User: What is the starting design, and how does it sit on its target?

Expert: It is an antibody Fv against glycerophosphoryl diester phosphodiesterase from Enterobacteriaceae. Structures and outcomes here are computed rather than measured, so every binding verdict is a prediction.

Target: MSNWPYPHVVAHRGGGKLAPENTLAAIDVGARYGHTMIEFDAKLSKDGEIFLLHDDNLERTSNGWGVAGELPWRDLLKVDAGSWYSGEFKGEPLPLLAEVADRCRQHGMMANIEIKPTTAPGR

Starting design: VH: QVQLVQSGAEVKKPGASVKVSCKASGYTISQHKINWVRQAPGQGLEWMGWIFKANDIENYAQKVQGRVTMTADTSTSTAYMDLRSLRSDDTAVYYCAREPKDEGGTFSGVMDVWGQGTTVTVSS VL: DIVMTQTPLSLSVTPGQPASISCKSSQSLLSSNGDSMLYWYLQKPGQPPQLLIYEASNRFSGVPDRFSGSGSGTDFTLKISRVEAEDVGIYYCMQQLHVLYTFGQGTKVEIK

Predicted starting complex, target first:
């Protein structure tokens, strides 16, 4: 891999097991552990905002309920995406893609964004 | 009604392993953390670790890291704690405890339901 | 690991009198949200532990109002305004800020 354009250390979903997946906090933790590239999962809200979440539903990695693509951003921004992991991350929001890009830039990190299908009707 | 019922007392020799079971009823065990806490005779509580099956994540206390494995079988609603390479200072009562996931305004980070405890004795 | 230090380790209290237990953490227990991730448990003789206080100051369901928690950051206190016979046991503080949880050493409360 003599011409590999990506760094040799890649953090899955923004932090592996060190922080809640698909959050800004995962970027910060990854930077402290020397990660230089992070993978994220992007979705659309009902009203078209691009945010991070792996599953169709909110329940596994947040305190929210239901299919995320069926909710407008005004409801999704209220969700706590960190407390499921530990108390340190209580209050960690679902991040917008623009926020993720800015935070990765602040740390000099590269991001690999996987686009996840939404299940919202009429998309 | 949420309940956690643990397996019976065990007597083991040093170097052996023990697997304690914790059967849950009244809720879906994969959707919440299960903690394991032990208490040596005359001593305080010592947290050993937790598992969160839905997210396939586990965290173990440093003192038992490498010797403990925590698992859950959702088909039988049973969590397990397997402690290997037993020593005499592993003699304790072992508890499982549920830690509910925050689901939008309920409290989180609490161990609200505990099993009755399992006495494990390690002696030569 | 976050070290939790309780004082005193033992209390002997006349029934109806107040009791106070201190818990100090080796680092701040404030979440990103500003909540203190500190919990109090009581273990009565022969029983598993039971939750009394969550997030430093909130009484759990069914806990009598004579129990109160206070403090923030690193210094926390559990108070019992009037100790009753049923309050006998060992009280533990616990932090849940870090993913690796830790208990204090415990404070044994006895009736004189």
């Amino acid at each position: 891999m003599s011409n590999w354009p990506y760094p040799h250390v890649v953090a899955h979903r923004g932090g592996g097991k060190l922080a809640p997946e698909n959050t800004l906090a995962a970027i910060d933790v990854g930077a402290r552990y020397g990660h230089t590239m992070i993978e994220f999962d992007a979705k659309l809200s009902k009203d078209g905002e691009i945010f991070l979440l792996h599953d169709d539903n909110l329940e596994r990695t947040s305190n929210g309920w239901g299919v995320a693509g069926e909710l407008p951003w005004r409801d999704l921004l209220k969700v706590d995406a960190g407390s499921w992991y530990s108390g340190e991350f209580k209050g960690e929001p679902l991040p917008l893609l623009a926020e993720v890009a800015d935070r990765c830039r602040q740390h000099g990190m590269m991001a690999n964004i996987e686009i996840k299908p939404t299940t919202a009707p009429g998309r | 009604q949420v309940q956690l019922v643990q397996s019976g007392a065990e007597v083991k020799k040093p170097g052996a392993s023990v697997k304690v079971s914790c059967k849950a009823s009244g809720y879906t065990i994969s959707q919440h953390k299960i903690n394991w806490v032990r208490q040596a005779p005359g001593q305080g509580l010592e947290w050993m670790g937790w598992i969160f099956k839905a997210n396939d994540i586990e965290n173990y206390a440093q003192k038992v890291q490498g010797r403990v494995t925590m698992t859950a079988d959702t088909s039988t609603s049973t969590a397990y704690m397997d402690l290997r390479s037993l020593r005499s200072d592993d003699t304790a009562v072992y508890y499982c405890a549920r830690e509910p996931k925050d689901e939008g305004g309920t409290f989180s980070g609490v161990m609200d339901v505990w099993g009755q405890g399992t006495t494990v004795t390690v002696s030569s | 690991d976050i070290v939790m230090t309780q004082t005193p380790l033992s209390l002997s209290v006349t029934p109806g009198q107040p009791a106070s237990i201190s818990c100090k953490s080796s680092q701040s227990l404030l979440s990103s949200n500003g909540d203190s991730m500190l919990y109090w448990y009581l273990q009565k003789p022969g029983q598993p532990p039971q939750l009394l206080i969550y997030e430093a100051s909130n009484r759990f369901s069914g806990v009598p109002d004579r129990f109160s928690g206070s403090g923030s950051g690193t210094d926390f206190t559990l108070k019992i305004s009037r100790v009753e016979a049923e309050d006998v046991g060992i009280y533990y503080c616990m932090q849940q800020l870090h993913v690796l949880y830790t208990f204090g050493q415990g404070t044994k409360v006895e009736i004189k």

Numbering is sequential along each chain. The heavy chain gathers around target Trp84 and Tyr85 and the loop from Glu59 to Asn63. The light chain hydrogen-bonds to the backbone of the target's short helix at Gly87 and Glu88, while light Asp35 and Glu55 form salt bridges with target Lys90.

User: Does a mutant with heavy Lys33Gln, Asn55Trp and Gly104Thr plus light Ser31Tyr gain or lose affinity?

Expert: It loses a great deal of predicted affinity, and no reliable pose emerges. The three original heavy residues all hydrogen-bond to target backbone: Lys33 at Trp84 and Tyr85, Asn55 at Arg60, and Gly104 at Asn63. Light Ser31 only grazes the helix. The blame cannot be divided among them.

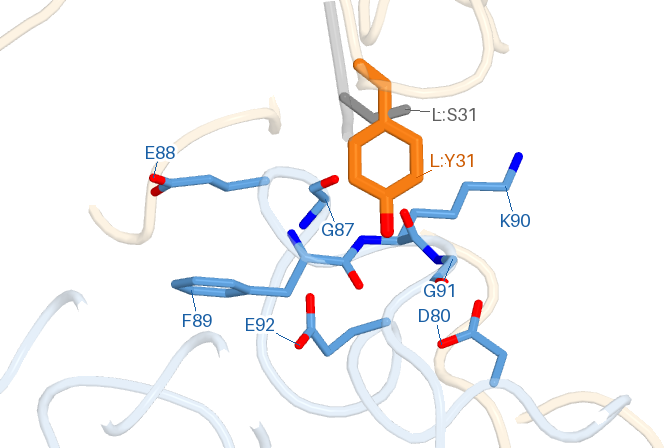
Light Ser31Tyr laid onto the earlier pose near target Glu88 and Lys90, with the old side chain gray, the new orange and the target blue. The close-ups each come from a single predicted structure, whose polar contacts are dashed; some don't hold up in repeat predictions, and the text doesn't count them.

User: With heavy Glu103Pro and light Ser31Leu, Ser32Pro and Met37Asp, is binding tighter or looser?

Expert: Much looser, by prediction, with no dependable pose. Heavy Glu103 and light Ser31 contribute little contact, but in CDR-L1, Ser32 bonds to target Glu88 and Met37 rests against target Gly87 and Lys90. Proline lacks a backbone NH and aspartate is a poor hydrophobic partner, so either might contribute.

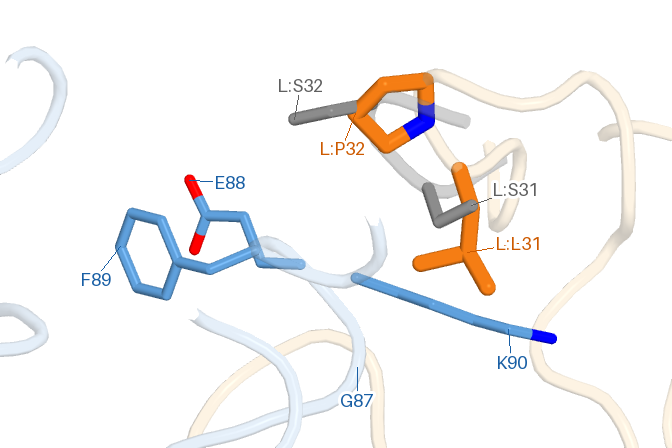
Light Ser32Pro and Ser31Leu laid onto the earlier pose beside target Gly87 to Lys90.

User: Is heavy Ile57Trp favourable or unfavourable?

Expert: Neither; it is predicted to be neutral and is not kept. Both side chains at this CDR-H2 position lie against target Trp84 and Tyr85. Light Leu97 gains a backbone bond to target Gly87, but heavy Phe52 loses Trp84, so the bigger ring may simply displace its neighbour.

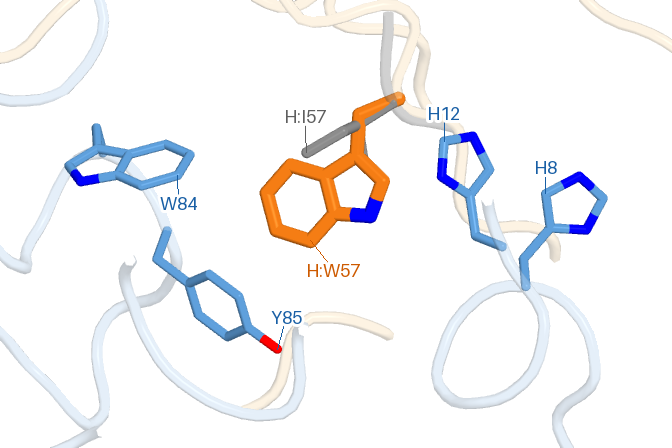
Heavy Ile57Trp by target Trp84 and Tyr85, with the old binder laid onto the new pose.

User: Do heavy Phe52Asn, Ala54Leu and Asn55Tyr improve binding, or are they a liability?

Expert: They are a major predicted liability, leaving the pose uncertain. Phe52 and Asn55 normally press on target Trp84, while Ala54 brushes Arg60. Removing a hydrophobic partner for Trp84 while enlarging two neighbours plausibly spoils the fit of CDR-H2.

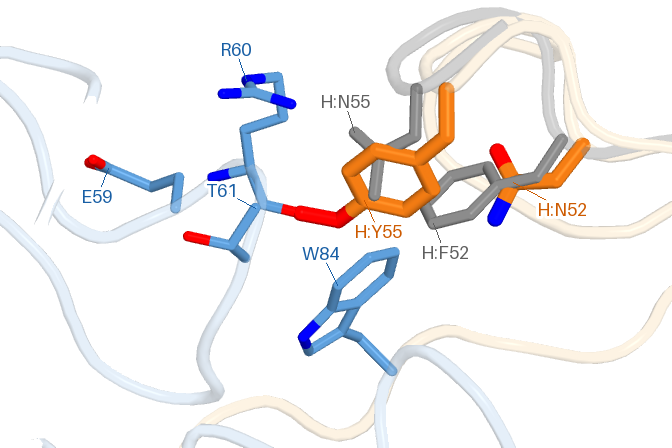
Heavy Asn55Tyr and Phe52Asn near target Arg60 and Trp84.

User: Could light Ser31Gly, Ser32Arg and Leu97Ile boost binding?

Expert: No, they are expected to reduce it. Ser32 and Leu97 hold the backbone of target Glu88 from CDR-L1 and CDR-L3, with Ser31 alongside. Without a trustworthy pose for the mutant, the cause stays unclear.

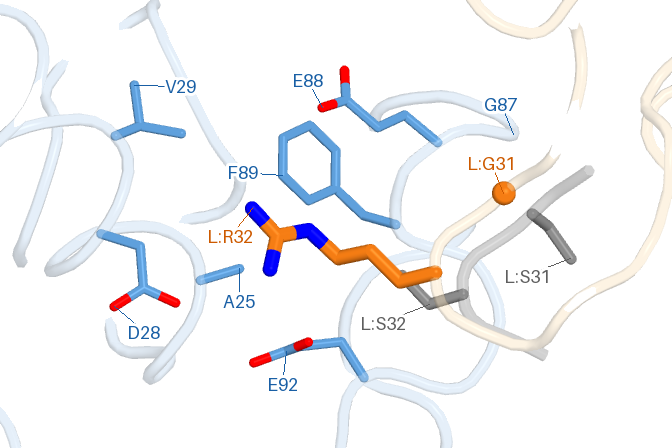
Light Ser32Arg and Ser31Gly near target Glu88 and Glu92.

User: What is the effect of light Ser32Lys?

Expert: Positive, as modelled, and this mutant becomes the working design. Serine's hydrogen bonds to target Glu88 give way to packing and a salt bridge with target Glu92. Lysine's reach and positive charge probably suit that acidic loop residue. Light Val99 also picks up target Ser86.

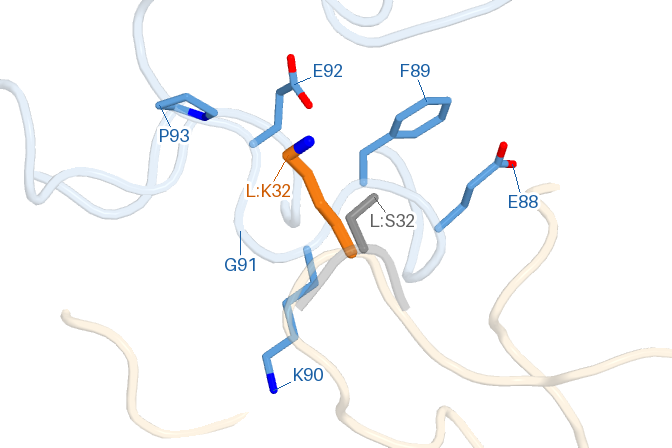
Light Ser32Lys beside target Glu88 and Glu92.

User: Do heavy Asn55Trp, Gly104Thr and Ser108Trp gain or lose affinity?

Expert: Predicted affinity falls far below the working design's, with no credible pose. Asn55 hydrogen-bonds to target Arg60, Gly104 pairs with target Asn63, and Ser108 skims target Ser83 and Lys90. All three grow, so crowding is plausible.

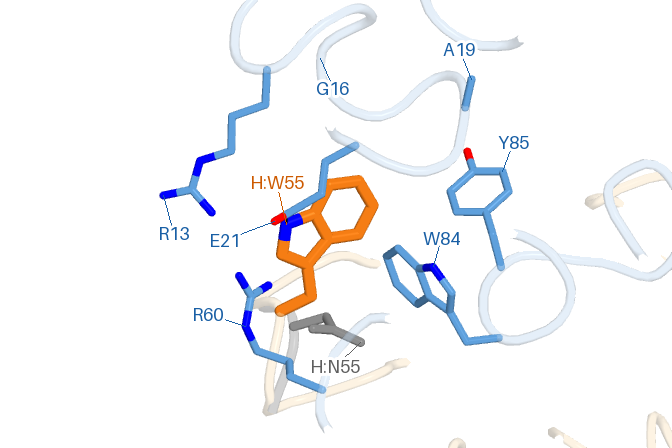
Heavy Asn55Trp near target Arg60, Trp84 and Tyr85.

User: Does heavy Asp102Thr bind more tightly or more loosely?

Expert: More loosely, according to the prediction. In the working design, this CDR-H3 aspartate hydrogen-bonds to target Asn63 and Ser83, despite the like charge of target Asp80 nearby. Threonine scarcely reaches either partner, and heavy Gly104 loses its bond too. The polar contacts apparently outweigh any repulsion.

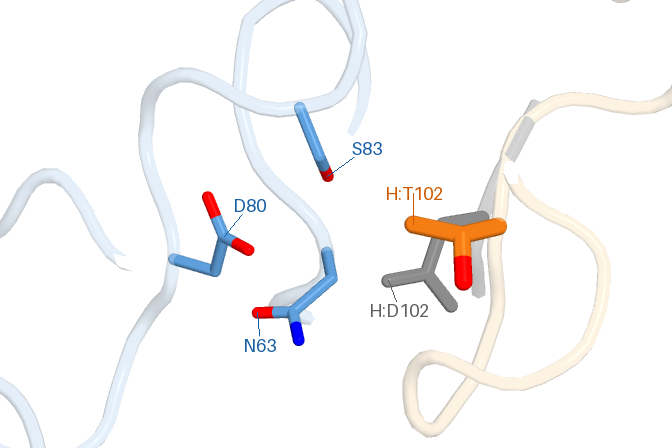
Heavy Asp102Thr among target Asn63, Asp80 and Ser83.

User: Is light Leu97Ser favourable or unfavourable?

Expert: It looks neutral in the prediction and is not adopted. Serine gives up leucine's packing on target Glu88, keeps the backbone bonds to Gly87 and Glu88, and adds one to Ser86. Much of this position's grip seems to come from its main chain.

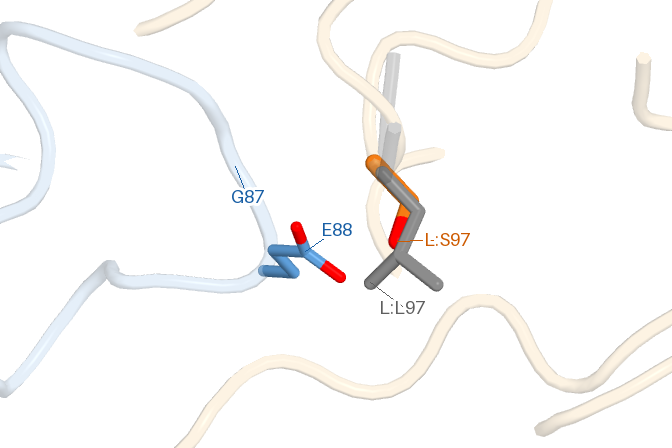
Light Leu97Ser beside target Gly87 and Glu88.

User: Are heavy Lys101Ile and light Glu55Tyr, Leu97Lys and Val99Asn an improvement or a liability?

Expert: A severe predicted liability, with no convincing pose. Isoleucine cannot reproduce heavy Lys101's bonds to the backbone of target Glu59 and Ser62, nor can tyrosine form light Glu55's salt bridge to target Lys90. CDR-L3 also changes where it meets target Tyr85 to Glu88, so no single culprit is identifiable.

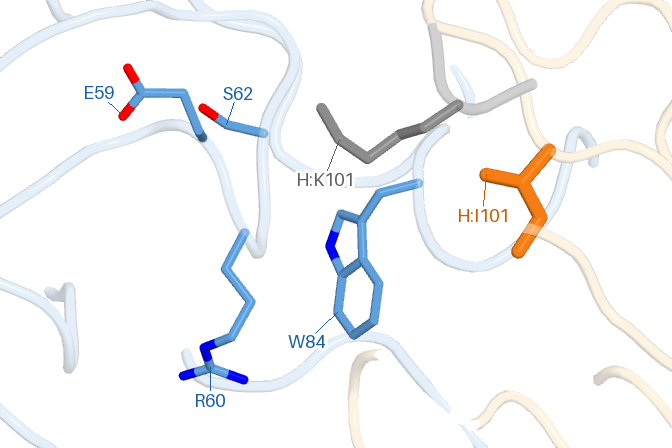
Heavy Lys101Ile near target Glu59, Ser62 and Trp84.

User: Could heavy Ile57Arg boost binding?

Expert: No, the prediction is weaker binding. Arginine keeps target Trp84 and adds Lys17 and Tyr85, but heavy Asn55 loses a bond to target Arg60, Lys101 leaves Trp84, and Gly104 lets go of Asn63. A positive charge beside target Lys17 may unsettle the heavy chain.

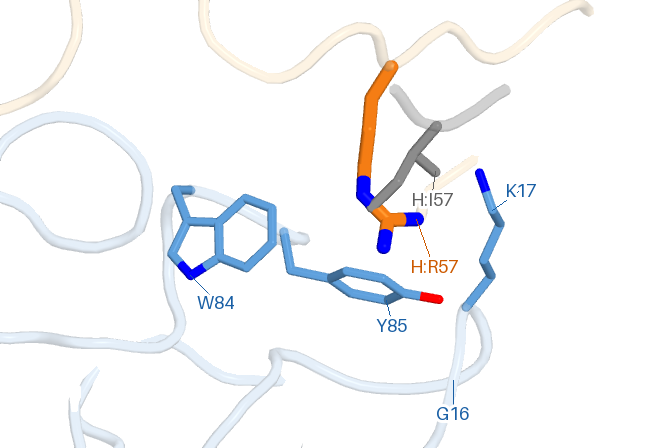
Heavy Ile57Arg near target Lys17, Trp84 and Tyr85.

User: Briefly, what is the effect of heavy Phe52Tyr, Gly104Asn and Ser108Tyr with light Lys32Arg?

Expert: Strongly negative, in the model. Heavy Tyr52 still meets target Trp84, Tyr108 finds no steady partner, and light Arg32 bridges to target Glu88 instead of Glu92. Heavy Asn104 and Asp102 lose their bonds to target Asn63. New contacts from heavy Thr106 and Phe107 apparently fail to compensate.

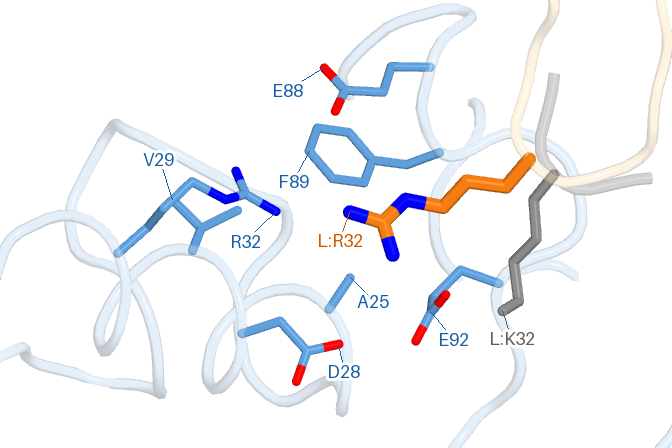
Light Lys32Arg near target Glu88, Phe89 and Glu92.

User: Does heavy Gly104Thr alone gain or lose affinity?

Expert: It loses predicted affinity. Its backbone bond with target Asn63 disappears, as does heavy Asp102's hold on that residue. Asparagine here shows the same pattern, suggesting that CDR-H3 needs glycine's small size or flexibility to approach closely.

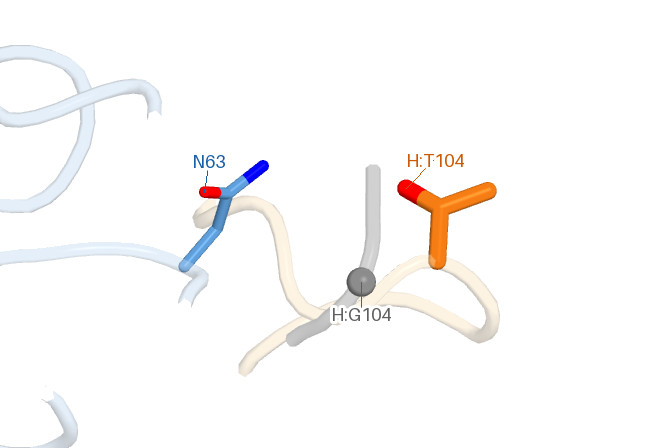
Heavy Gly104Thr beside target Asn63.

User: Is binding tighter or looser with heavy Asp56Gly and light Ser31Leu and Leu97Met?

Expert: Far looser, as computed, and the pose is unresolved. Heavy Asp56 has no steady contact, light Ser31 is marginal, and methionine could in principle keep light Leu97's backbone bonds. The contacts do not explain this loss.

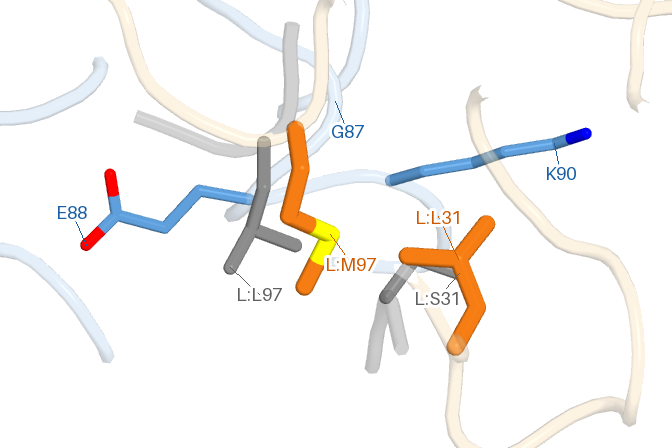
Light Leu97Met and Ser31Leu near target Gly87, Glu88 and Lys90.

User: Are heavy Phe52Leu and Ile57Leu with light Leu97Gln favourable or unfavourable?

Expert: Favourable, by prediction, and all three enter the working design. Heavy Leu52 retains target Trp84, while Leu57 covers Lys17, Trp84 and Tyr85. Light Gln97 keeps leucine's contacts and adds bonds to target Ser86 and the Glu88 backbone. These gains may outweigh a few lost heavy-chain contacts, though no mutation earns the credit alone.

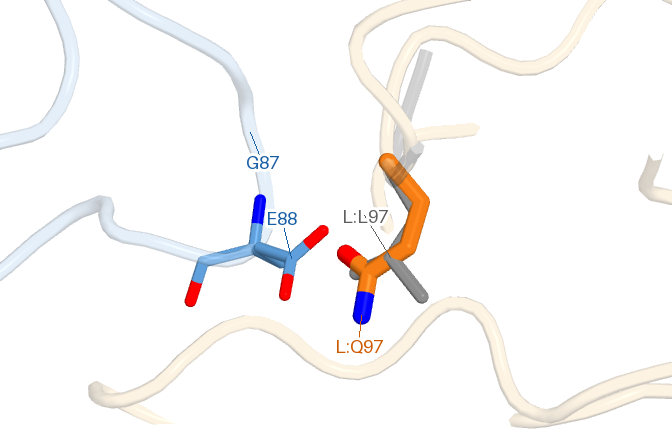
Light Leu97Gln beside target Gly87 and Glu88.

User: Do heavy Ile34Leu, Ala54Asp, Thr106Asp and Met111Val help binding or hinder it?

Expert: They improve predicted binding and are all kept. Positions 34, 106 and 111 have no steady target contact before or after. Asp54 settles against target Arg60, which alanine only brushes, and heavy Asp56 gains a salt bridge to target Lys17. An acidic CDR-H2 plausibly suits these basic residues, but the four mutations are not separated.

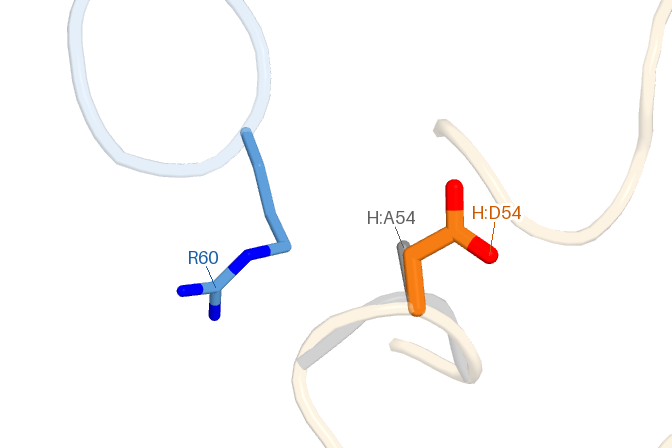
Heavy Ala54Asp beside target Arg60.

User: Which design is best overall?

Expert: The latest one, carrying light Ser32Lys and Leu97Gln with heavy Ile34Leu, Phe52Leu, Ala54Asp, Ile57Leu, Thr106Asp and Met111Val. It is predicted to bind far better than the start, with moderate confidence in the interface.

Final design: VH: QVQLVQSGAEVKKPGASVKVSCKASGYTISQHKLNWVRQAPGQGLEWMGWILKDNDLENYAQKVQGRVTMTADTSTSTAYMDLRSLRSDDTAVYYCAREPKDEGGDFSGVVDVWGQGTTVTVSS VL: DIVMTQTPLSLSVTPGQPASISCKSSQSLLSKNGDSMLYWYLQKPGQPPQLLIYEASNRFSGVPDRFSGSGSGTDFTLKISRVEAEDVGIYYCMQQQHVLYTFGQGTKVEIK

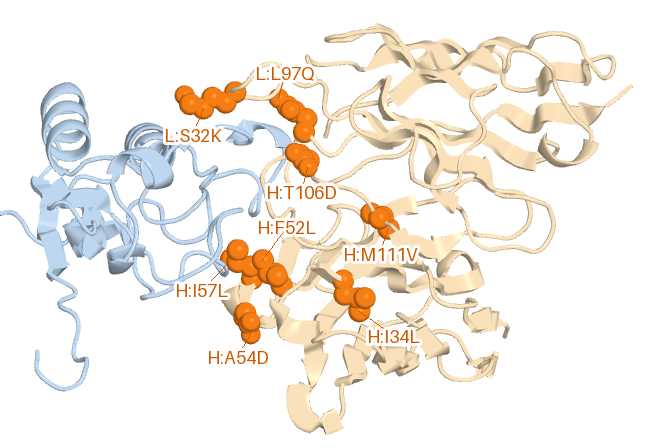
The final complex, with the target pale blue, the binder pale orange and the side chains that differ from the start as orange spheres.

User: What does this target want from a binder?

Expert: The predictions favour moderately sized hydrophobic side chains at heavy 52 and 57 around target Trp84 and Tyr85. They also favour matching charges: lysine at light 32 for target Glu92, acids at light 35 and 55 for target Lys90, and probably acids at heavy 54 and 56 for target Arg60 and Lys17.

Hydrogen bonds to target backbone carry much of the rest, through heavy Lys33, Asn55, Lys101 and Gly104 and light Asn33, Gln96 and Gln97. Keep glycine at heavy 104 and aspartate at heavy 102, near target Asn63, and avoid arginine at heavy 57. Be wary of large aromatics at heavy 55 and 108 and bulky residues at light 31, although these fare badly only as parts of combined mutants and are never tested alone.